# Designing a nanobody against a KOW domain-containing protein

The target is a eukaryotic KOW domain-containing protein, possibly just one domain of it. Its site combines a strand surface, partly nonpolar and partly charged, with adjoining loops and a helix near the N-terminus.

Target sequence: MSSPLSKELREKHSVRAMPIRRDDEVTVVRGTYKGREGKVVQVYRKKWVIHIERVTREKVNGASAPIGIHPSNVVINKLKLDHSRQAVLDRKGKKESMQEVSPNNDLSLHDH

Starting nanobody: EVQLVESGGGLVQAGGSLRLSCVASGISIKYGSTAWYRQPPGNERDWVATIIEDSTFYADSVKGRFTVSRDNAKNTLYLQMNSLEPEDTATYYCWDLKHEIWGQGTLVTVSS

Here is the predicted structure of the unmutated complex.
Amino acid sequence: MSSPLSKELREKHSVRAMPIRRDDEVTVVRGTYKGREGKVVQVYRKKWVIHIERVTREKVNGASAPIGIHPSNVVINKLKLDHSRQAVLDRKGKKESMQEVSPNNDLSLHDH
Amino acid sequence: EVQLVESGGGLVQAGGSLRLSCVASGISIKYGSTAWYRQPPGNERDWVATIIEDSTFYADSVKGRFTVSRDNAKNTLYLQMNSLEPEDTATYYCWDLKHEIWGQGTLVTVSS
Repeated sequence: MSSPLSKELREKHSVRAMPIRRDDEVTVVRGTYKGREGKVVQVYRKKWVIHIERVTREKVNGASAPIGIHPSNVVINKLKLDHSRQAVLDRKGKKESMQEVSPNNDLSLHDH
Repeated sequence: EVQLVESGGGLVQAGGSLRLSCVASGISIKYGSTAWYRQPPGNERDWVATIIEDSTFYADSVKGRFTVSRDNAKNTLYLQMNSLEPEDTATYYCWDLKHEIWGQGTLVTVSS
């Protein structure tokens, strides 16, 4: 369940797409809500949708309901980073160049 | 110092035009998702337009009248507003998603 990265992120990490996660920041680029932007607040893998902060509709009773957005319709502008996600980025982007230290040692190439 | 500074607001008669500028300092808005929002008096901040990479998106209420653009060399976001209506009266803000910052706002008043 992946979304394309922005041009800046593609250039920075040499990666075209990443699995979408909670707390990633995205812009909707297709569909009814194109142009809307915000932080991913929920990822629903079973339904194949995400919910984005402030991308909601108003119900008849006045309450807000989140809008389901397909991950293929968004671009990631800011990745929520942690150690494991950075390791994934390094493997996908820098693996063949090895421009710095060898970050993932034993199994960096293929067995993942 | 990181900031966004809007300018170009003012008083204009209905049917008139204004061009707003948002100059980014301390950050680059190149390639990222940057947007214009507006806050009418006594109301919540509403989305107006977004530019991401080469794509532009507009709220239905401004489509065909407003044009968002970006000058990457000047690190500046623009909003060209044509055929202004009294309903366009608001404080206009620029927003940069990646850095999560707002500008200070520039007031646009459209008189009938």

Residues are numbered sequentially along each chain, not by an antibody scheme. Every structure and binding outcome here is a computed prediction rather than a measurement. Each variant is compared with the parent sequence, the best design up to that point, and all replacements are in the binder.

## CDR1 and CDR3 beside the helix

What follows from Y to R at position 31 with K to I at position 98? The variant scores below the parent sequence. Binder Y31 grazes target E8, and binder K98 forms a salt bridge with it. Isoleucine cannot keep that bridge, but the variant has no reliable pose, and neither replacement can be singled out.

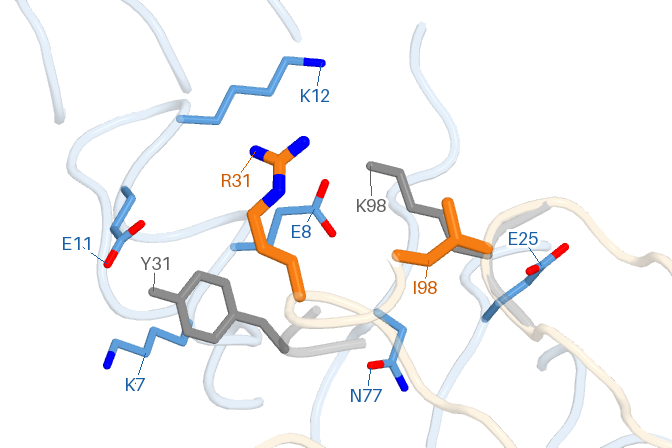
Y to R at position 31 and K to I at position 98, laid onto the parent's pose near target E8, E11 and E25, with old side chains gray, new ones orange and target residues blue. The close-ups each come from a single predicted structure, whose polar contacts are dashed; the text counts only contacts that most of the models share.

How does K to N at position 98 fare alone? Predicted affinity decreases. Neutral asparagine gives up the salt bridge to target E8, which this parent may depend on, and no dependable pose emerges.

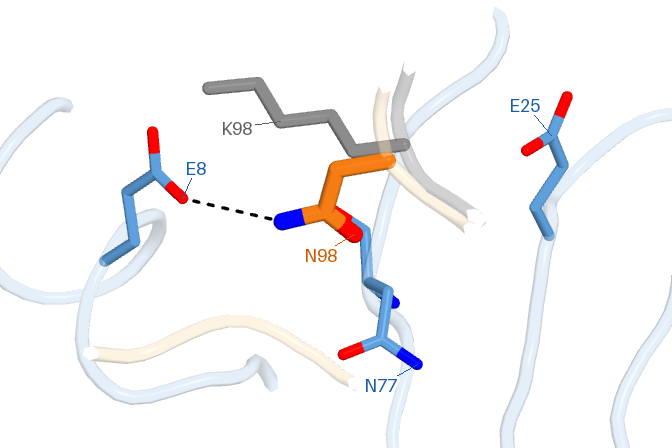
K to N at position 98, with target E8, E25 and N77.

And Y to R at position 31 alone? It comes out behind in the prediction. Arginine might seem to suit acidic target E8 better than a lightly touching tyrosine, but the binder's placement becomes uncertain, and the contacts do not say why.

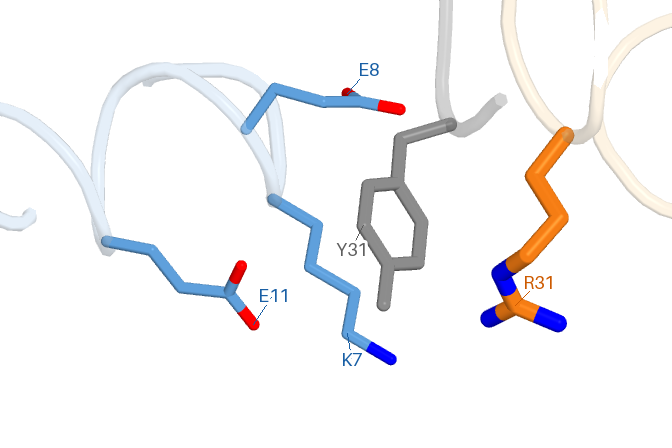
Y to R at position 31, with target K7, E8 and E11.

## The strand surface

What about I to Y at position 52 with F to Q at position 57? The pair is predicted to diminish binding. Binder I52 rests on target T27 and V75, while binder F57 covers target V29, K34 and G35. Tyrosine may be too bulky, or glutamine too polar, but no trustworthy pose is available to check.

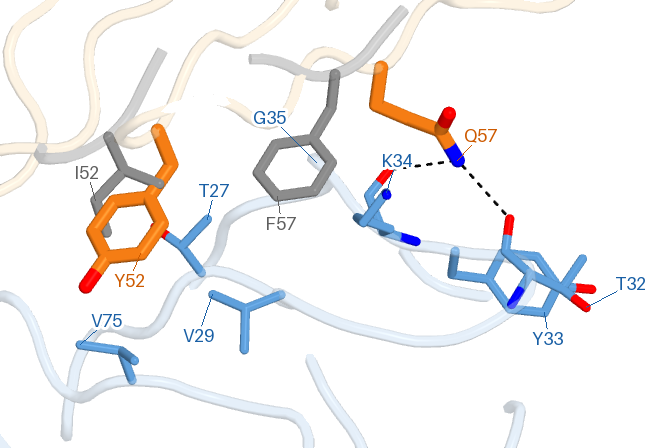
I to Y at position 52 and F to Q at position 57, with target T27, V29, G35 and V75.

How does I to Y at position 52 do with L to Y at position 97? This variant scores below the parent sequence. Binder L97 lies across target E25, V26, E37, G38 and N77. Both replacements put larger rings at packed positions, so crowding is possible, though the pose is unresolved.

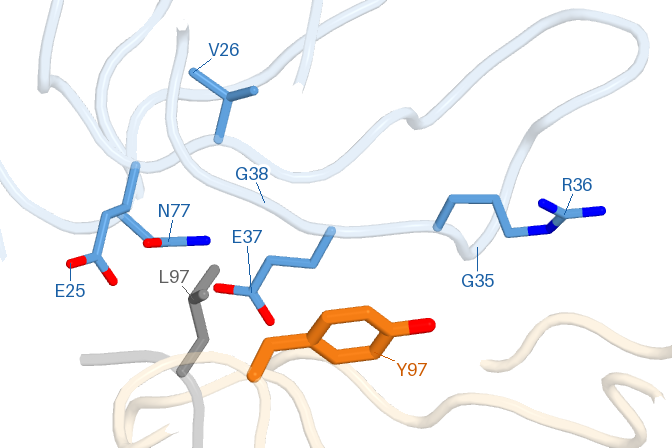
L to Y at position 97, with target E25, V26, E37 and G38.

What comes of S to P at position 33 with K to F at position 98? Predicted affinity decreases, and the binder finds no convincing position. Proline lacks the hydroxyl of binder S33, which hydrogen-bonds to target T27 and E37, and phenylalanine cannot form the salt bridge to target E8. Either loss could matter.

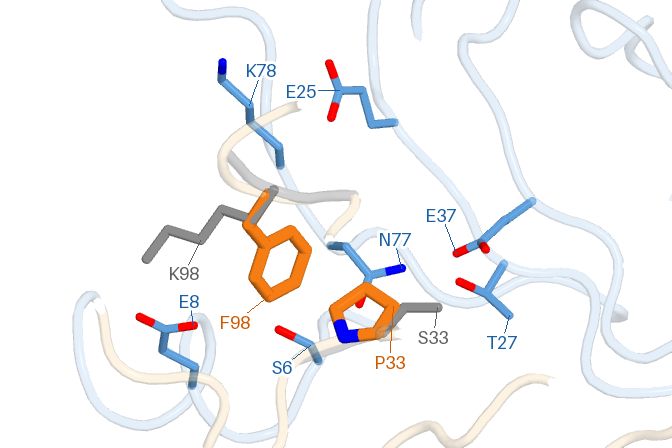
S to P at position 33 and K to F at position 98, laid onto the parent's pose near target E8, T27 and E37.

What does L to N at position 97 do? It comes out behind in the prediction, without a reliable pose. Leucine packs broadly on the strands around target G38, and a polar amide probably covers that surface less well.

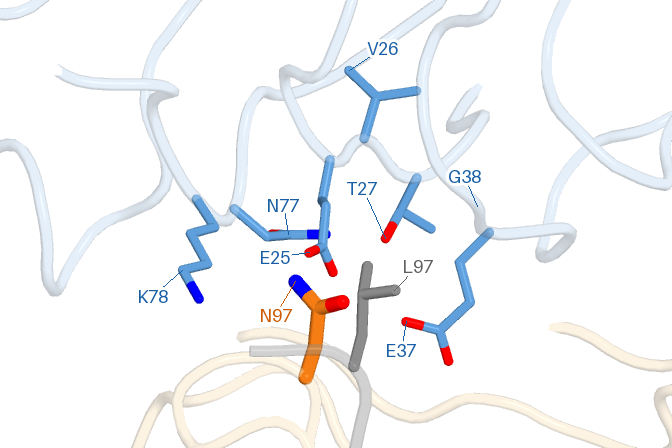
L to N at position 97, with target E25, E37, G38 and N77.

## CDR3 around target E25

What is the effect of E to R at position 100? It is predicted to boost binding. Binder E100 presses a negative charge against target E25. Arginine keeps the packing and forms salt bridges with target E25 and E53. Turning repulsion into attraction apparently outweighs its closeness to positive target R54, and R100 joins the parent sequence.

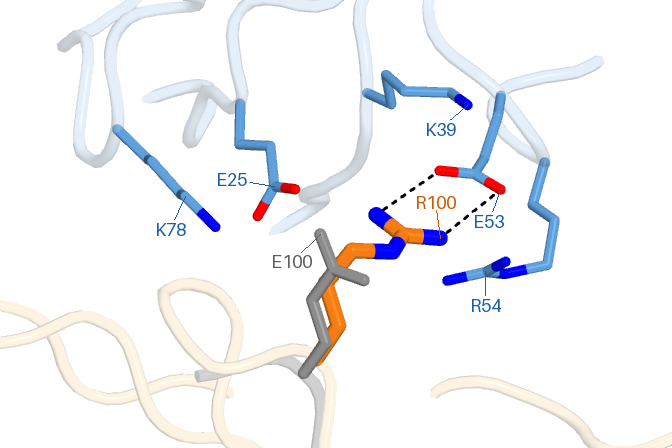
E to R at position 100, with target E25, E53 and R54.

With R100 in place, how do L to F at position 97 and K to N at position 98 fare together? The variant scores far below the parent sequence. It alters the leucine's strand packing and removes the salt bridge to target E8, leaving no credible pose.

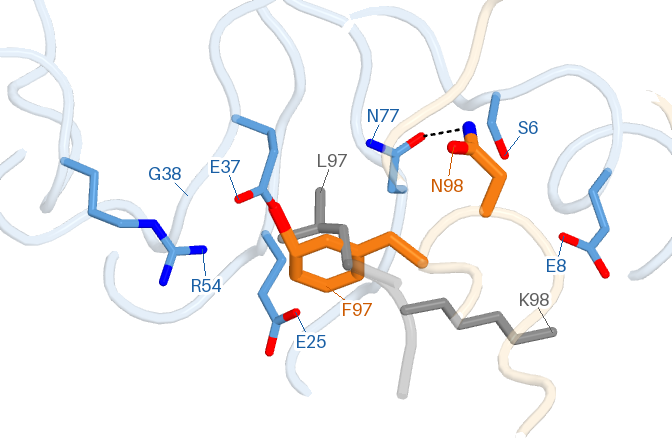
L to F at position 97 and K to N at position 98, with target E8, E25 and E37.

What does L to F at position 97 do by itself? Predicted affinity decreases sharply, and the pose is again uncertain. In this parent, a rigid ring may not settle into the leucine's place against target E25, E37 and G38.

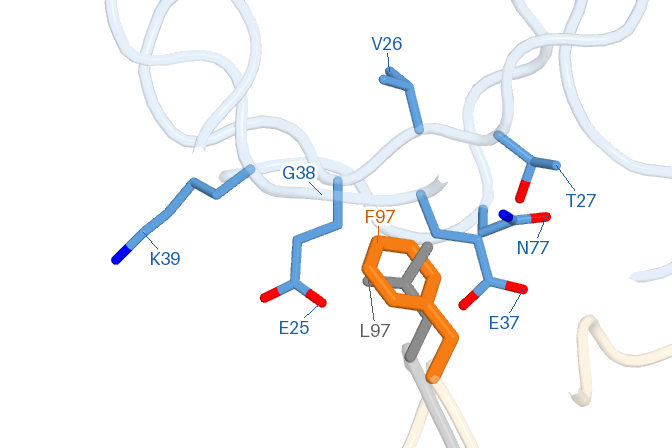
L to F at position 97, with target E25, E37 and G38.

And K to N at position 98 by itself, on the same parent? It comes out far behind in the prediction, with no settled pose. Even with R100 present, the binder seems to need the lysine's link to target E8.

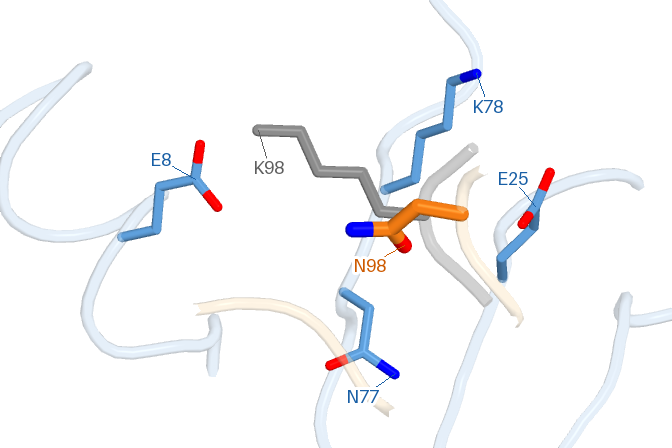
K to N at position 98, with target E8, E25 and N77.

## CDR2 and the strand contacts

What happens with I to L at position 52 and S to L at position 55? The variant scores above the parent sequence, and both replacements are carried forward. Binder L52 keeps the packing on target T27 and V75. Binder S55 has no lasting contact, whereas L55 reaches H112 at the target's C-terminus. Added nonpolar contact may help, but this variant cannot divide the credit.

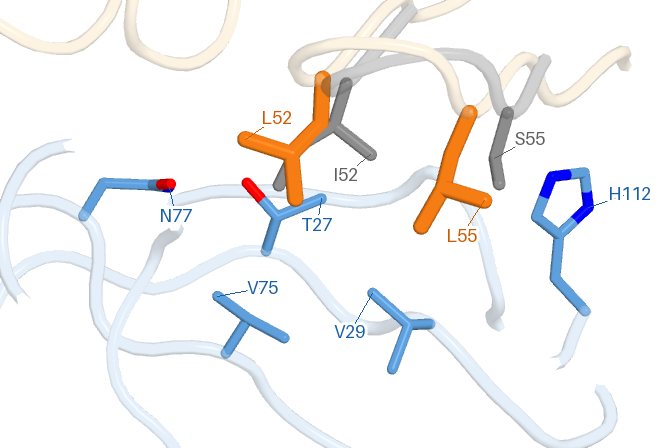
I to L at position 52 and S to L at position 55, with target T27, V75 and H112.

How does T to F at position 34 do with L to F at position 97? Predicted affinity increases, and both enter the parent sequence. Binder F34 only brushes target E37, as the threonine does, and F97 covers target E25, E37 and G38, as the leucine does. Binder S33 and T50 gain packing on target E37, while binder K63 nears the like-charged target K34.

The interface may have tightened around target E37. Since F97 alone scores poorly on an earlier parent, its fit probably depends on F34, the CDR2 leucines, or both.

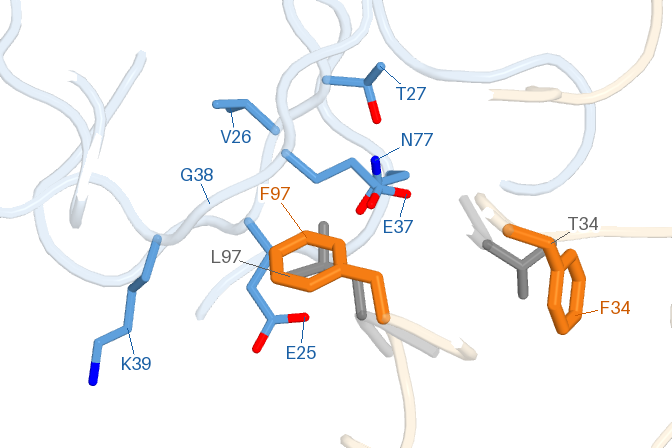
T to F at position 34 and L to F at position 97, with target E25, E37 and G38.

What about E to Y at position 53? It is predicted to diminish binding greatly. Binder E53 lies against target S6 and K7 and hydrogen-bonds to the backbone of K7 and E8. A carboxylate suits the exposed backbone NH groups at the start of a helix. Tyrosine probably cannot take over that role, and no reliable pose remains.

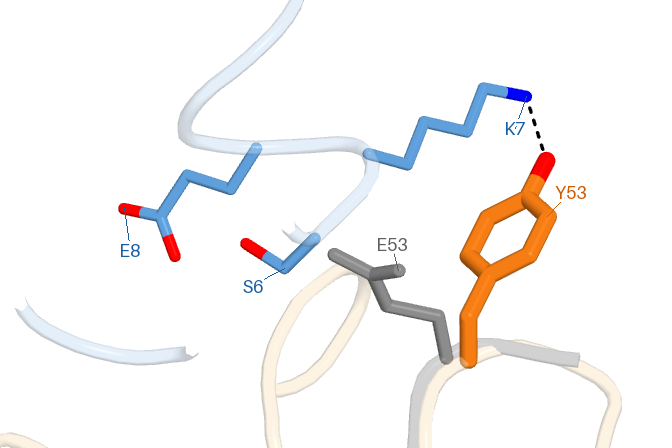
E to Y at position 53, with target S6, K7 and E8.

## CDR3 near target N77

How does K to N at position 98 fare on the current parent? It comes out ahead in the prediction and is kept. The salt bridge to target E8 gives way to hydrogen bonds with target E25 and N77, although binder S33 loses its packing on target E37. The same replacement scores worse on earlier parents, so the intervening changes may position asparagine for these bonds, or make the bridge dispensable.

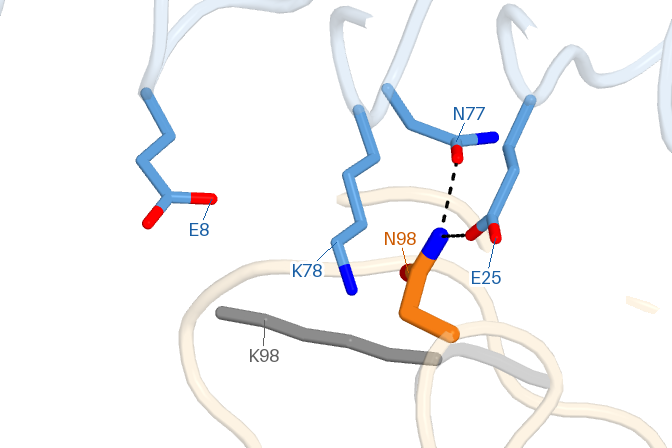
K to N at position 98, with target E8, E25 and N77.

What follows from N to H at position 98? Predicted affinity decreases. Histidine leans on target K78 and loses the hydrogen bonds to target E25 and N77, suggesting that the smaller amide fits these partners better.

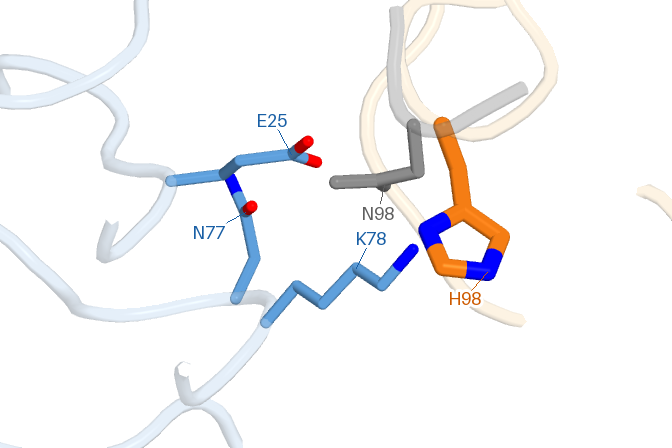
N to H at position 98, with target E25, N77 and K78.

What does H to N at position 99 do? The variant scores about level with the parent sequence, which keeps H99. Neither side chain makes steady contact with the target, which is consistent with so little change.

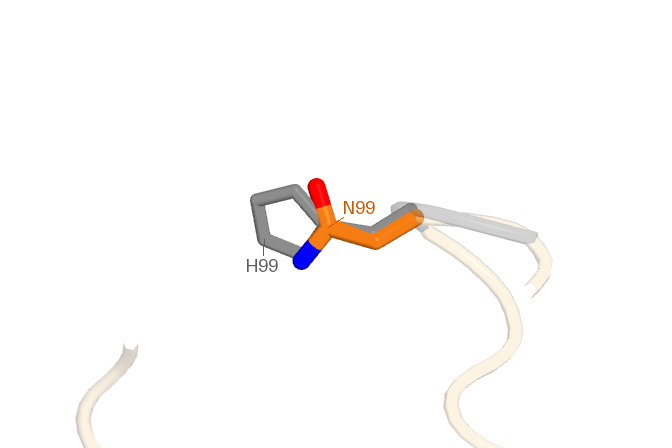
H to N at position 99, with no target residue close enough to draw.

## CDR2 near target V29

What is the effect of L to S at position 55? This reversion scores far below the parent sequence. Binder L55 now only skims target V29, and serine has no lasting contact. Elsewhere, binder W95 gains a hydrogen bond to target E37, and binder F97 gains packing on target N77. The contacts do not explain so large a drop, though leucine may help shape CDR2.

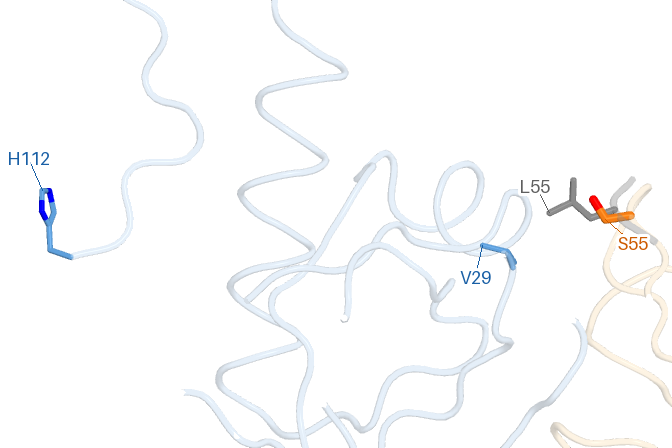
L to S at position 55, with target V29 and H112.

## What this target wants from a binder

The best design carries F34, L52, L55, F97, N98 and R100. It scores far above the starting nanobody, and its interface is predicted with confidence.

Final sequence: EVQLVESGGGLVQAGGSLRLSCVASGISIKYGSFAWYRQPPGNERDWVATILEDLTFYADSVKGRFTVSRDNAKNTLYLQMNSLEPEDTATYYCWDFNHRIWGQGTLVTVSS

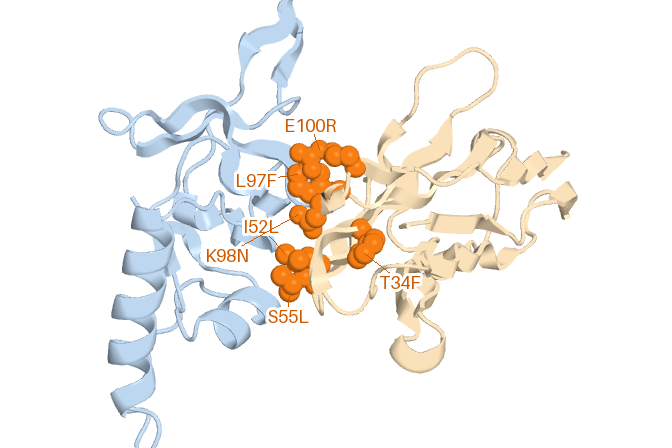
The whole final complex, with the target pale blue, the binder pale orange and side chains that differ from the start as orange spheres.

The predictions favor a positive side chain facing target E25, supplied by binder R100. At the helix, they favor binder E53 against the backbone of target K7 and E8, and binder Y31, which packs on target E8 and hydrogen-bonds to E11.

Across the strands and loops, the modelled interface rests on nonpolar side chains: binder L52 on target T27 and V75, F57 on V29, K34 and G35, W47 on G35 and R36, and F97 on E25, E37 and G38. Small hydroxyl residues add hydrogen bonds, binder S33 to target T27 and E37, and binder T50 to the backbone of target G35. Binder L55 is strongly favored over serine despite its slight contact.

Context matters in CDR3. Binder F97, and N98 with its bonds to target E25 and N77, come out ahead only in designs that also carry F34, L52 and L55. On the parents tested, the predictions argue against an acid at binder position 100, arginine at 31, tyrosine at 53, serine at 55, asparagine at 97 and histidine at 98.